The target is the cell division protein BolA from Gammaproteobacteria.

Target sequence: MMHNTKRIDLIRQKLQNALNPTLLEIADESYLHKGHIGAKSGAGHFALTITASQLNNLSKVAAHQLIYSALADMIPTEIHALKIKIQS

Starting nanobody (VHH) sequence, numbered sequentially: QVQLQESGGGLVQAGGSLRLSCTTSGFTSSIAFVSWFRQAPGEEREFVGRIIRIDGRTRYADSVKGRFTISRDNAKNTFYLQMNSLKTEDTAVYYCAAMDILGEKLYWGQGTQVTVSS

Here is the predicted structure of the unmutated complex.
């Protein structure tokens, strides 16, 4: 509970600083992944929905790379897996 | 089929060196990052380090900084963990894990045993 809220806040901060998104929704989906192996209980599976001008003309691979680069310091200890939806 | 296979584990004397390999196959798109973890008996799996594939940026746990280095073979789907100045507390099963850049989950290898004797 408290760890997830703090991680969501940090994800939001890093993406805001790097991409200045006009839409950013972050959901913790860790509860959907029974039995997977992680470094600690509460391993982070997150879903992102994001709109940002820097992503508008990029391939899907390049857009995902920018997002992973913005969150690099949280990977993989805080963010175990990401599901990314880019909205134009 | 996505597969990761660790190799290079074994018995090594304290102060010695060992290089682990993680061979990846079956990814339909680029790998976003590769991570190394380790687990000693009765303990939780511990982060060791990771490399962002596209730009090579690495990050390490404090317990291994300066002693361990992650690298990638430019021509192959292989990632390495170079372990120098090994200590008995480095004894563990070592796992590599990788994320597909477009995928939604982390894939894990089967692990390779490293045993550091005094």
């Amino acid at each position: 509970m408290m760890h997830n809220t703090k991680r969501i806040d940090l994800i939001r901060q890093k993406l805001q600083n790097a991409l200045n998104p006009t839409l950013l929704e972050i959901a913790d989906e860790s509860y959907l992944h029974k039995g997977h192996i992680g470094a600690k209980s509460g391993a982070g599976h997150f879903a992102l929905t994001i709109t940002a001008s820097q992503l508008n003309n990029l391939s899907k691979v390049a857009a995902h790379q920018l997002i992973y680069s913005a969150l690099a310091d949280m990977i993989p200890t805080e963010i175990h897996a990401l599901k990314i939806k880019i909205q134009s | 089929q996505v597969q990761l296979q660790e190799s290079g584990g074994g018995l090594v004397q304290a102060g010695g060196s060992l290089r682990l390999s993680c061979t990846t196959s079956g990814f339909t798109s680029s790998i976003a990052f590769v991570s190394w973890f380790r687990q000693a008996p009765g303990e939780e799996r511990e982060f060791v380090g990771r490399i962002i594939r596209i730009d090579g940026r690495t990050r390490y746990a404090d317990s291994v900084k300066g002693r361990f280095t992650i690298s990638r073979d430019n021509a192959k789907n292989t990632f390495y963990l170079q372990m120098n100045s090994l200590k008995t507390e480095d004894t563990a099963v070592y796992y590599c894990a990788a994320m597909d850049i477009l995928g939604e989950k982390l894939y894990w290898g089967q692990g390779t045993q490293v045993t550091v004797s005094s």

All structures and binding outcomes described here are computational predictions, not measurements.

The first variant carries Arg50→Trp in the binder's CDR2 and is predicted to bind much more weakly than the starting design. Arg50 hydrogen-bonds to the backbone of target Ala72 and Ile75 and rests against target Ala72 and Pro76. With tryptophan, the nanobody cannot be placed reliably, perhaps because a rigid ring cannot reproduce those bonds. The starting design remains the current lead.

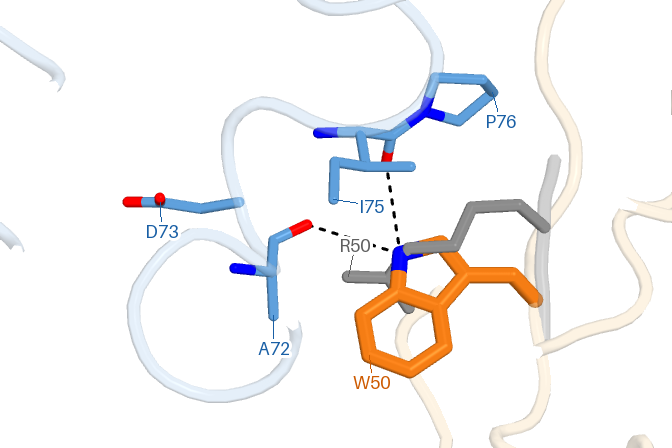
Binder Arg50→Trp, with the old side chain in gray, the new one in orange, and target Ala72, Asp73, Ile75 and Pro76 in blue. Dashes in these pictures mark polar contacts in a single prediction; the discussion ignores those that don't recur across predictions.

With Arg50→Lys, computed binding goes down sharply. Lysine keeps the positive charge, yet no dependable binding mode emerges. Together with the tryptophan result, this suggests that the target backbone calls for the reach and branched hydrogen-bond donors of arginine's guanidinium group.

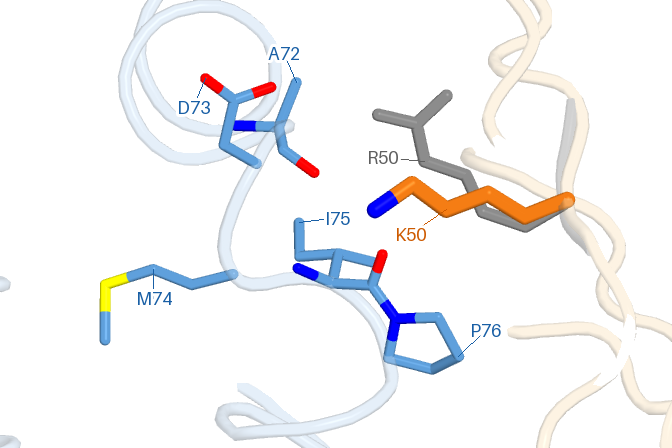
Arg50→Lys, overlaid on the earlier design's pose, with target Ala72, Asp73, Met74, Ile75 and Pro76.

Ala32→Arg, in CDR1, is predicted to be strongly deleterious. The alanine lies against target Tyr68, whereas the arginine variant has no well-defined position on the target. A long, charged side chain probably fits poorly where a methyl group sat.

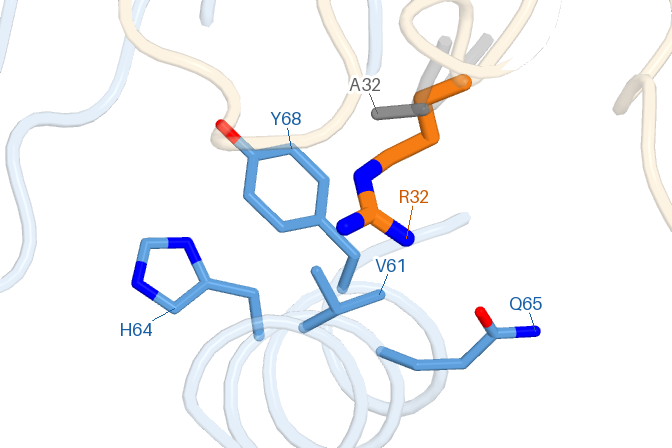
Ala32→Arg beside target Val61, His64, Gln65 and Tyr68.

For Ser35→Tyr, also in CDR1, predicted affinity is lower. The small serine touches Pro76 in a target loop. A phenol ring may crowd this contact, although the modelled complex is too uncertain to show it.

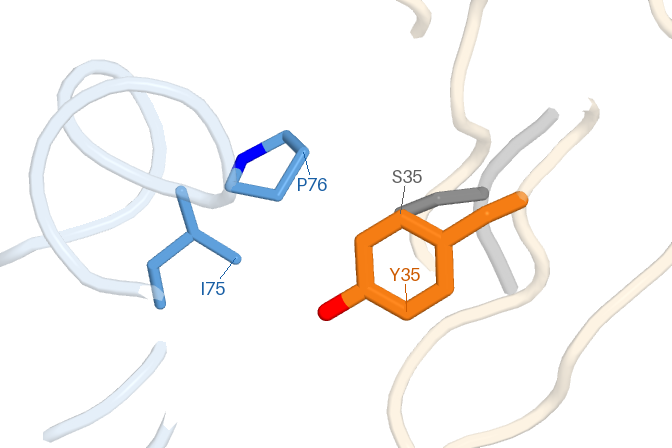
Ser35→Tyr with target Ile75 and Pro76.

The variant combining Phe33→Trp in CDR1 with Ile52→Trp in CDR2 is predicted to bind more weakly. In the current lead, Phe33 meets target Tyr68, Ile75 and Pro76, and Ile52 meets target Ala72. Both replacements add bulk that this surface may not accommodate, but their contacts are unresolved and their effects cannot be separated.

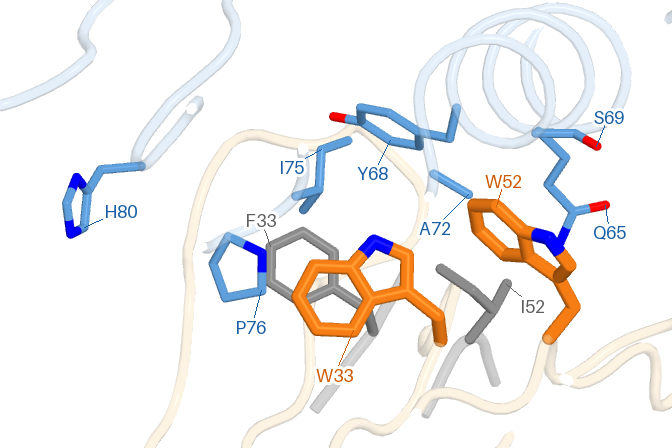
Phe33→Trp and Ile52→Trp among target residues including Tyr68, Ala72, Ile75 and Pro76.

With Arg57→Tyr in CDR2, computed binding goes up substantially. The arginine only grazes target Ser69 and Ala72, and the tyrosine makes no persistent contact, so the benefit is probably indirect. Elsewhere, the backbones of binder Ala32 and Gly103 gain hydrogen bonds to target Gln65 and Tyr68, respectively. Binder Phe33 gains packing against target Ala72 as binder Ile52 loses it, and framework Phe47 leaves target Pro76 and Thr77. This variant becomes the current lead.

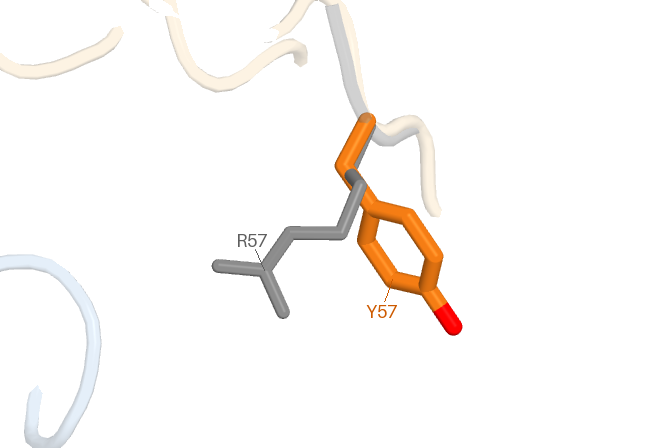
Arg57→Tyr, with the old binder overlaid on the new pose and no target residue close enough to draw.

Phe33→Met, made on this new background, is predicted to be highly damaging. The phenyl ring contacts target Ala72 and Ile75, and without it the nanobody has no convincing placement. Methionine is also hydrophobic, so the ring's shape and rigidity probably matter.

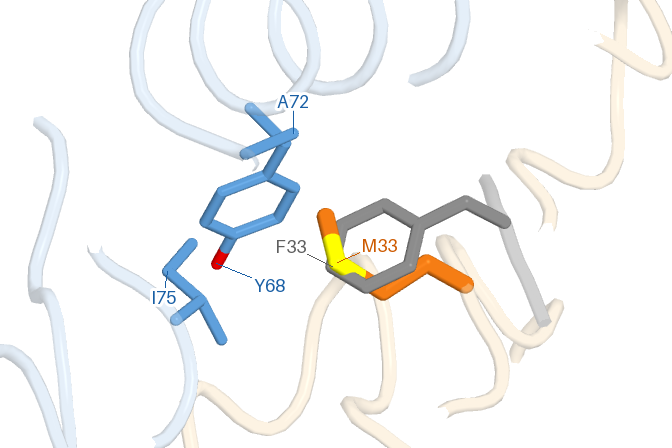
Phe33→Met with target Tyr68, Ala72 and Ile75.

Ile31→Leu in CDR1 gives a much lower predicted affinity. Ile31 only brushes target Gln65, and the variant's binding mode is uncertain, so the contacts do not explain the loss. The β-branched isoleucine may help to shape its own loop.

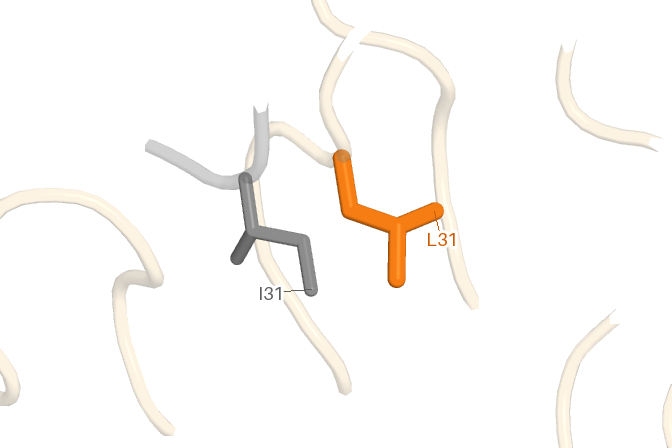
Ile31→Leu, with no target residue within drawing range.

When CDR3 carries Leu102→Lys, computed binding goes down steeply. Leucine lies against target Lys60, Val61 and His64, while the lysine cannot be located with confidence. The mutation plausibly weakens a nonpolar contact and brings a positive charge close to that of target Lys60.

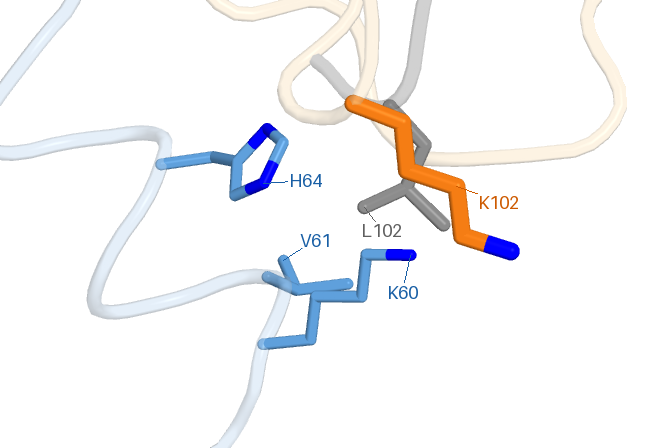
Leu102→Lys, overlaid on the earlier design's pose, with target Lys60, Val61 and His64.

Pairing Ile52→Tyr with Leu102→Ser is predicted to be severely deleterious. Ile52 lightly touches target Gln65, Ser69 and Ala72, and Leu102 covers the patch around target Val61. The variant yields no reliable complex. Tyrosine could crowd the target helix and serine could leave the patch uncovered, but neither mutation is tested alone.

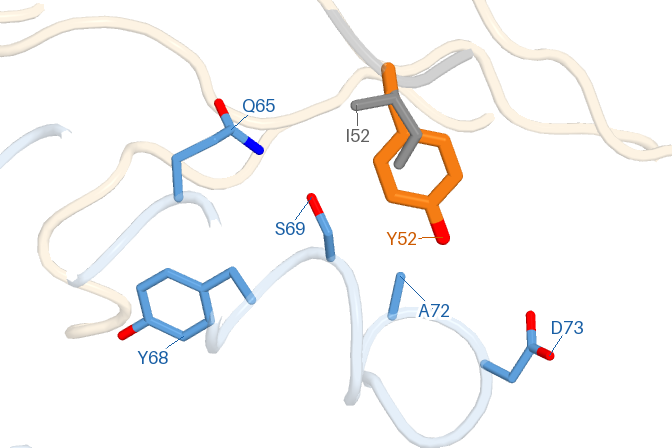
Ile52→Tyr, overlaid on the earlier design's pose, with target Gln65, Tyr68, Ser69, Ala72 and Asp73.

The Glu104→Ile variant, altered in CDR3, is predicted to bind far more weakly. Both residues form a main-chain hydrogen bond with target Leu82 and sit against target Leu82 and Lys83, so the contacts leave the result unexplained. Glutamate may offer a general electrostatic attraction to that lysine, which isoleucine cannot.

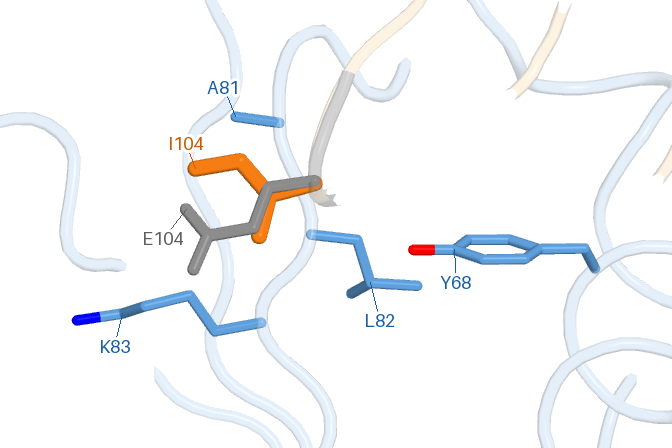
Glu104→Ile near target Tyr68, Ala81, Leu82 and Lys83.

With Ile52→Leu, predicted affinity is much lower. Leucine keeps the marginal contacts with target Ser69 and Ala72, but not that with Gln65. Although binder Ile101 gains contact with target Tyr68, the binder loses the Ala32 hydrogen bond to target Gln65, the Phe33 contact with target Ala72 and an Arg50 salt bridge to target Asp73. Moving the side chain's branch point appears to unsettle its neighbours.

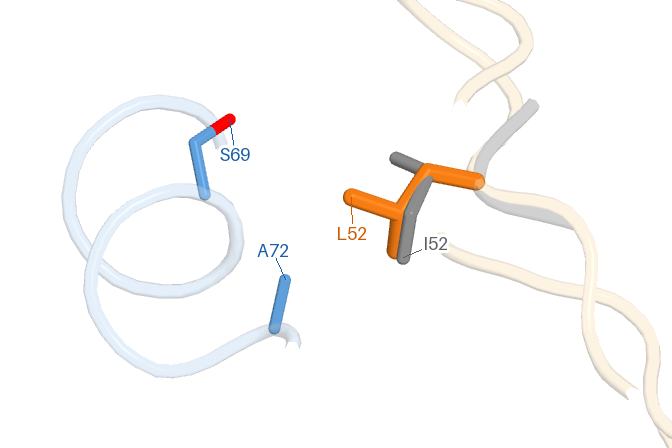
Ile52→Leu, with the old binder overlaid on the new pose, beside target Ser69 and Ala72.

Together, Ile101→Val and Gly103→Ala in CDR3 are predicted to be advantageous. Valine retains the packing against target Val61, His64 and Gln65 and adds Tyr68, but loses the backbone hydrogen bond to His64. Ala103 has no lasting contact, whereas the glycine backbone bonded to target Tyr68. In CDR1, the backbones of Ser29 and Ile31 take over hydrogen bonding to target Gln65 from Ala32, which now leans on that glutamine instead of target Tyr68. Binder Leu102 loses contact with target Lys60. The loops may settle better against the helix, though neither mutation can be credited alone. Both pass into the current lead.

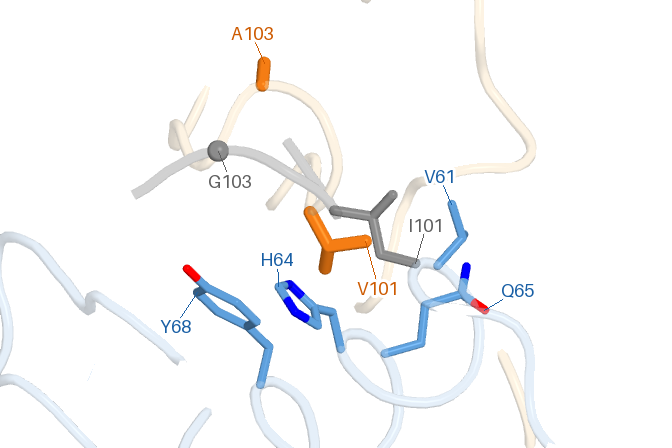
Ile101→Val and Gly103→Ala with target Val61, His64, Gln65 and Tyr68.

Adding Arg53→Leu in CDR2 gives a variant that is predicted to bind more tightly. Neither side chain consistently touches the target, so direct contacts offer no explanation. Reduced positive charge or a change in the loop's preferred shape may contribute. The mutation is retained in the current lead.

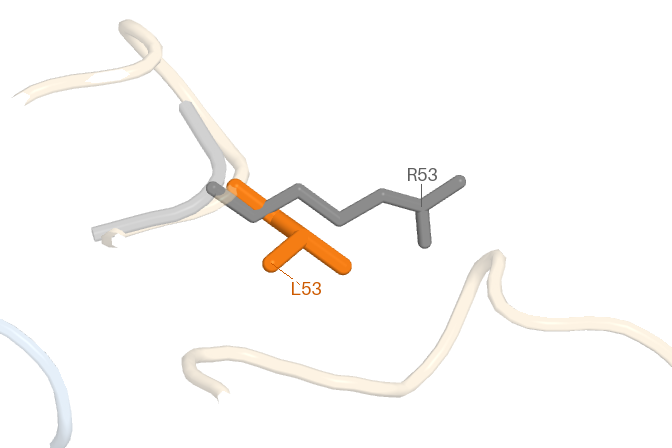
Arg53→Leu, with no target residue near enough to show.

With Arg50→Trp in CDR2 and Met99→Tyr in CDR3, computed binding goes down greatly. In the current lead, Arg50 hydrogen-bonds to the backbone of target Ala72 and forms a salt bridge with target Asp73, while Met99 touches target Tyr68. The variant's placement is uncertain. Given the earlier results at position 50, losing arginine could suffice, so the effect of Tyr99 remains unknown.

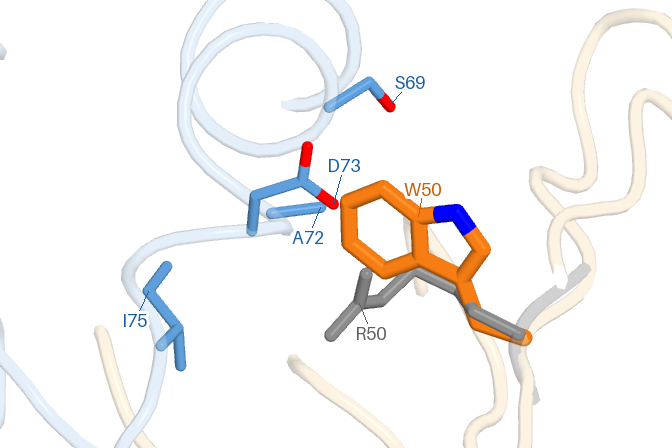
Arg50→Trp, overlaid on the earlier design's pose, with target Ser69, Ala72, Asp73 and Ile75.

Phe33→Met, repeated on the current lead, is predicted to be very damaging. Methionine reaches the same target residues as phenylalanine: Tyr68, Ala72 and Ile75. Elsewhere, target Val61 exchanges contact with binder Val101 for Ser30, and binder Leu102 and Glu104 pick up target Lys60 and Lys83, respectively. A flexible thioether presumably fills the site less well than a flat ring, even when it touches the same neighbours.

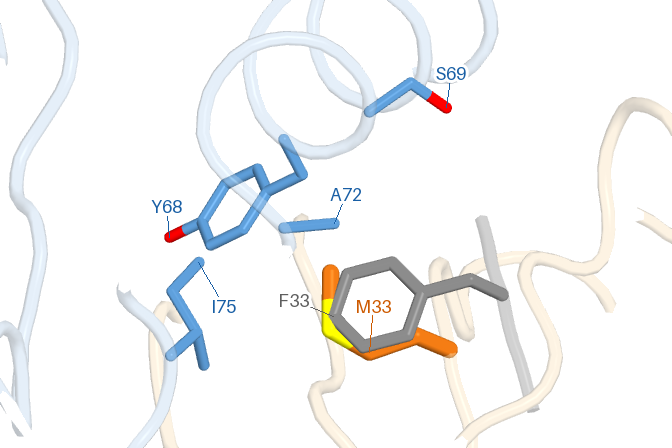
Phe33→Met beside target Tyr68, Ser69, Ala72 and Ile75.

The best design overall carries Arg53→Leu, Arg57→Tyr, Ile101→Val and Gly103→Ala. Its predicted affinity is much higher than that of the starting design, and its interface is modelled with confidence.

Final sequence: QVQLQESGGGLVQAGGSLRLSCTTSGFTSSIAFVSWFRQAPGEEREFVGRIILIDGYTRYADSVKGRFTISRDNAKNTFYLQMNSLKTEDTAVYYCAAMDVLAEKLYWGQGTQVTVSS

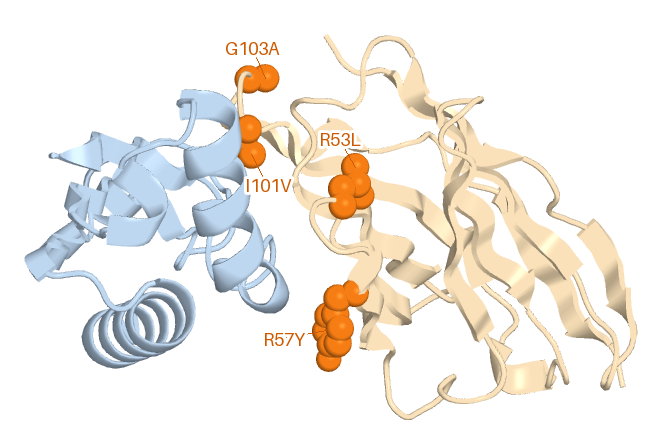
The whole final complex, with the target in pale blue, the binder in pale orange, and side chains that differ from the start as orange spheres.

The predictions favor a binder that covers BolA's helical surface from Val61 to Asp73 and the adjoining loop at Ile75 and Pro76. At binder position 50 they favor arginine, which engages the backbone of target Ala72 and, alongside binder Arg59, the charge of target Asp73. At position 33 they favor a phenyl ring against target Tyr68, Ala72 and Ile75. Nonpolar CDR3 residues Met99, Val101 and Leu102 cover the area around target Val61 and Tyr68, with Val101 favored in combination with Ala103. The CDR1 backbone hydrogen-bonds to target Gln65.

Around this core, the predictions prefer small residues at binder positions 32 and 35, isoleucine over leucine at 31 and 52, and glutamate over isoleucine at 104. Leu53 and Tyr57 are preferred to arginine despite making no sustained contact. The changes to avoid are added bulk at close contacts, lysine near target Lys60, and seemingly conservative replacements of binder Arg50, Phe33, Ile31 or Ile52, where keeping charge or hydrophobicity alone does not preserve computed binding.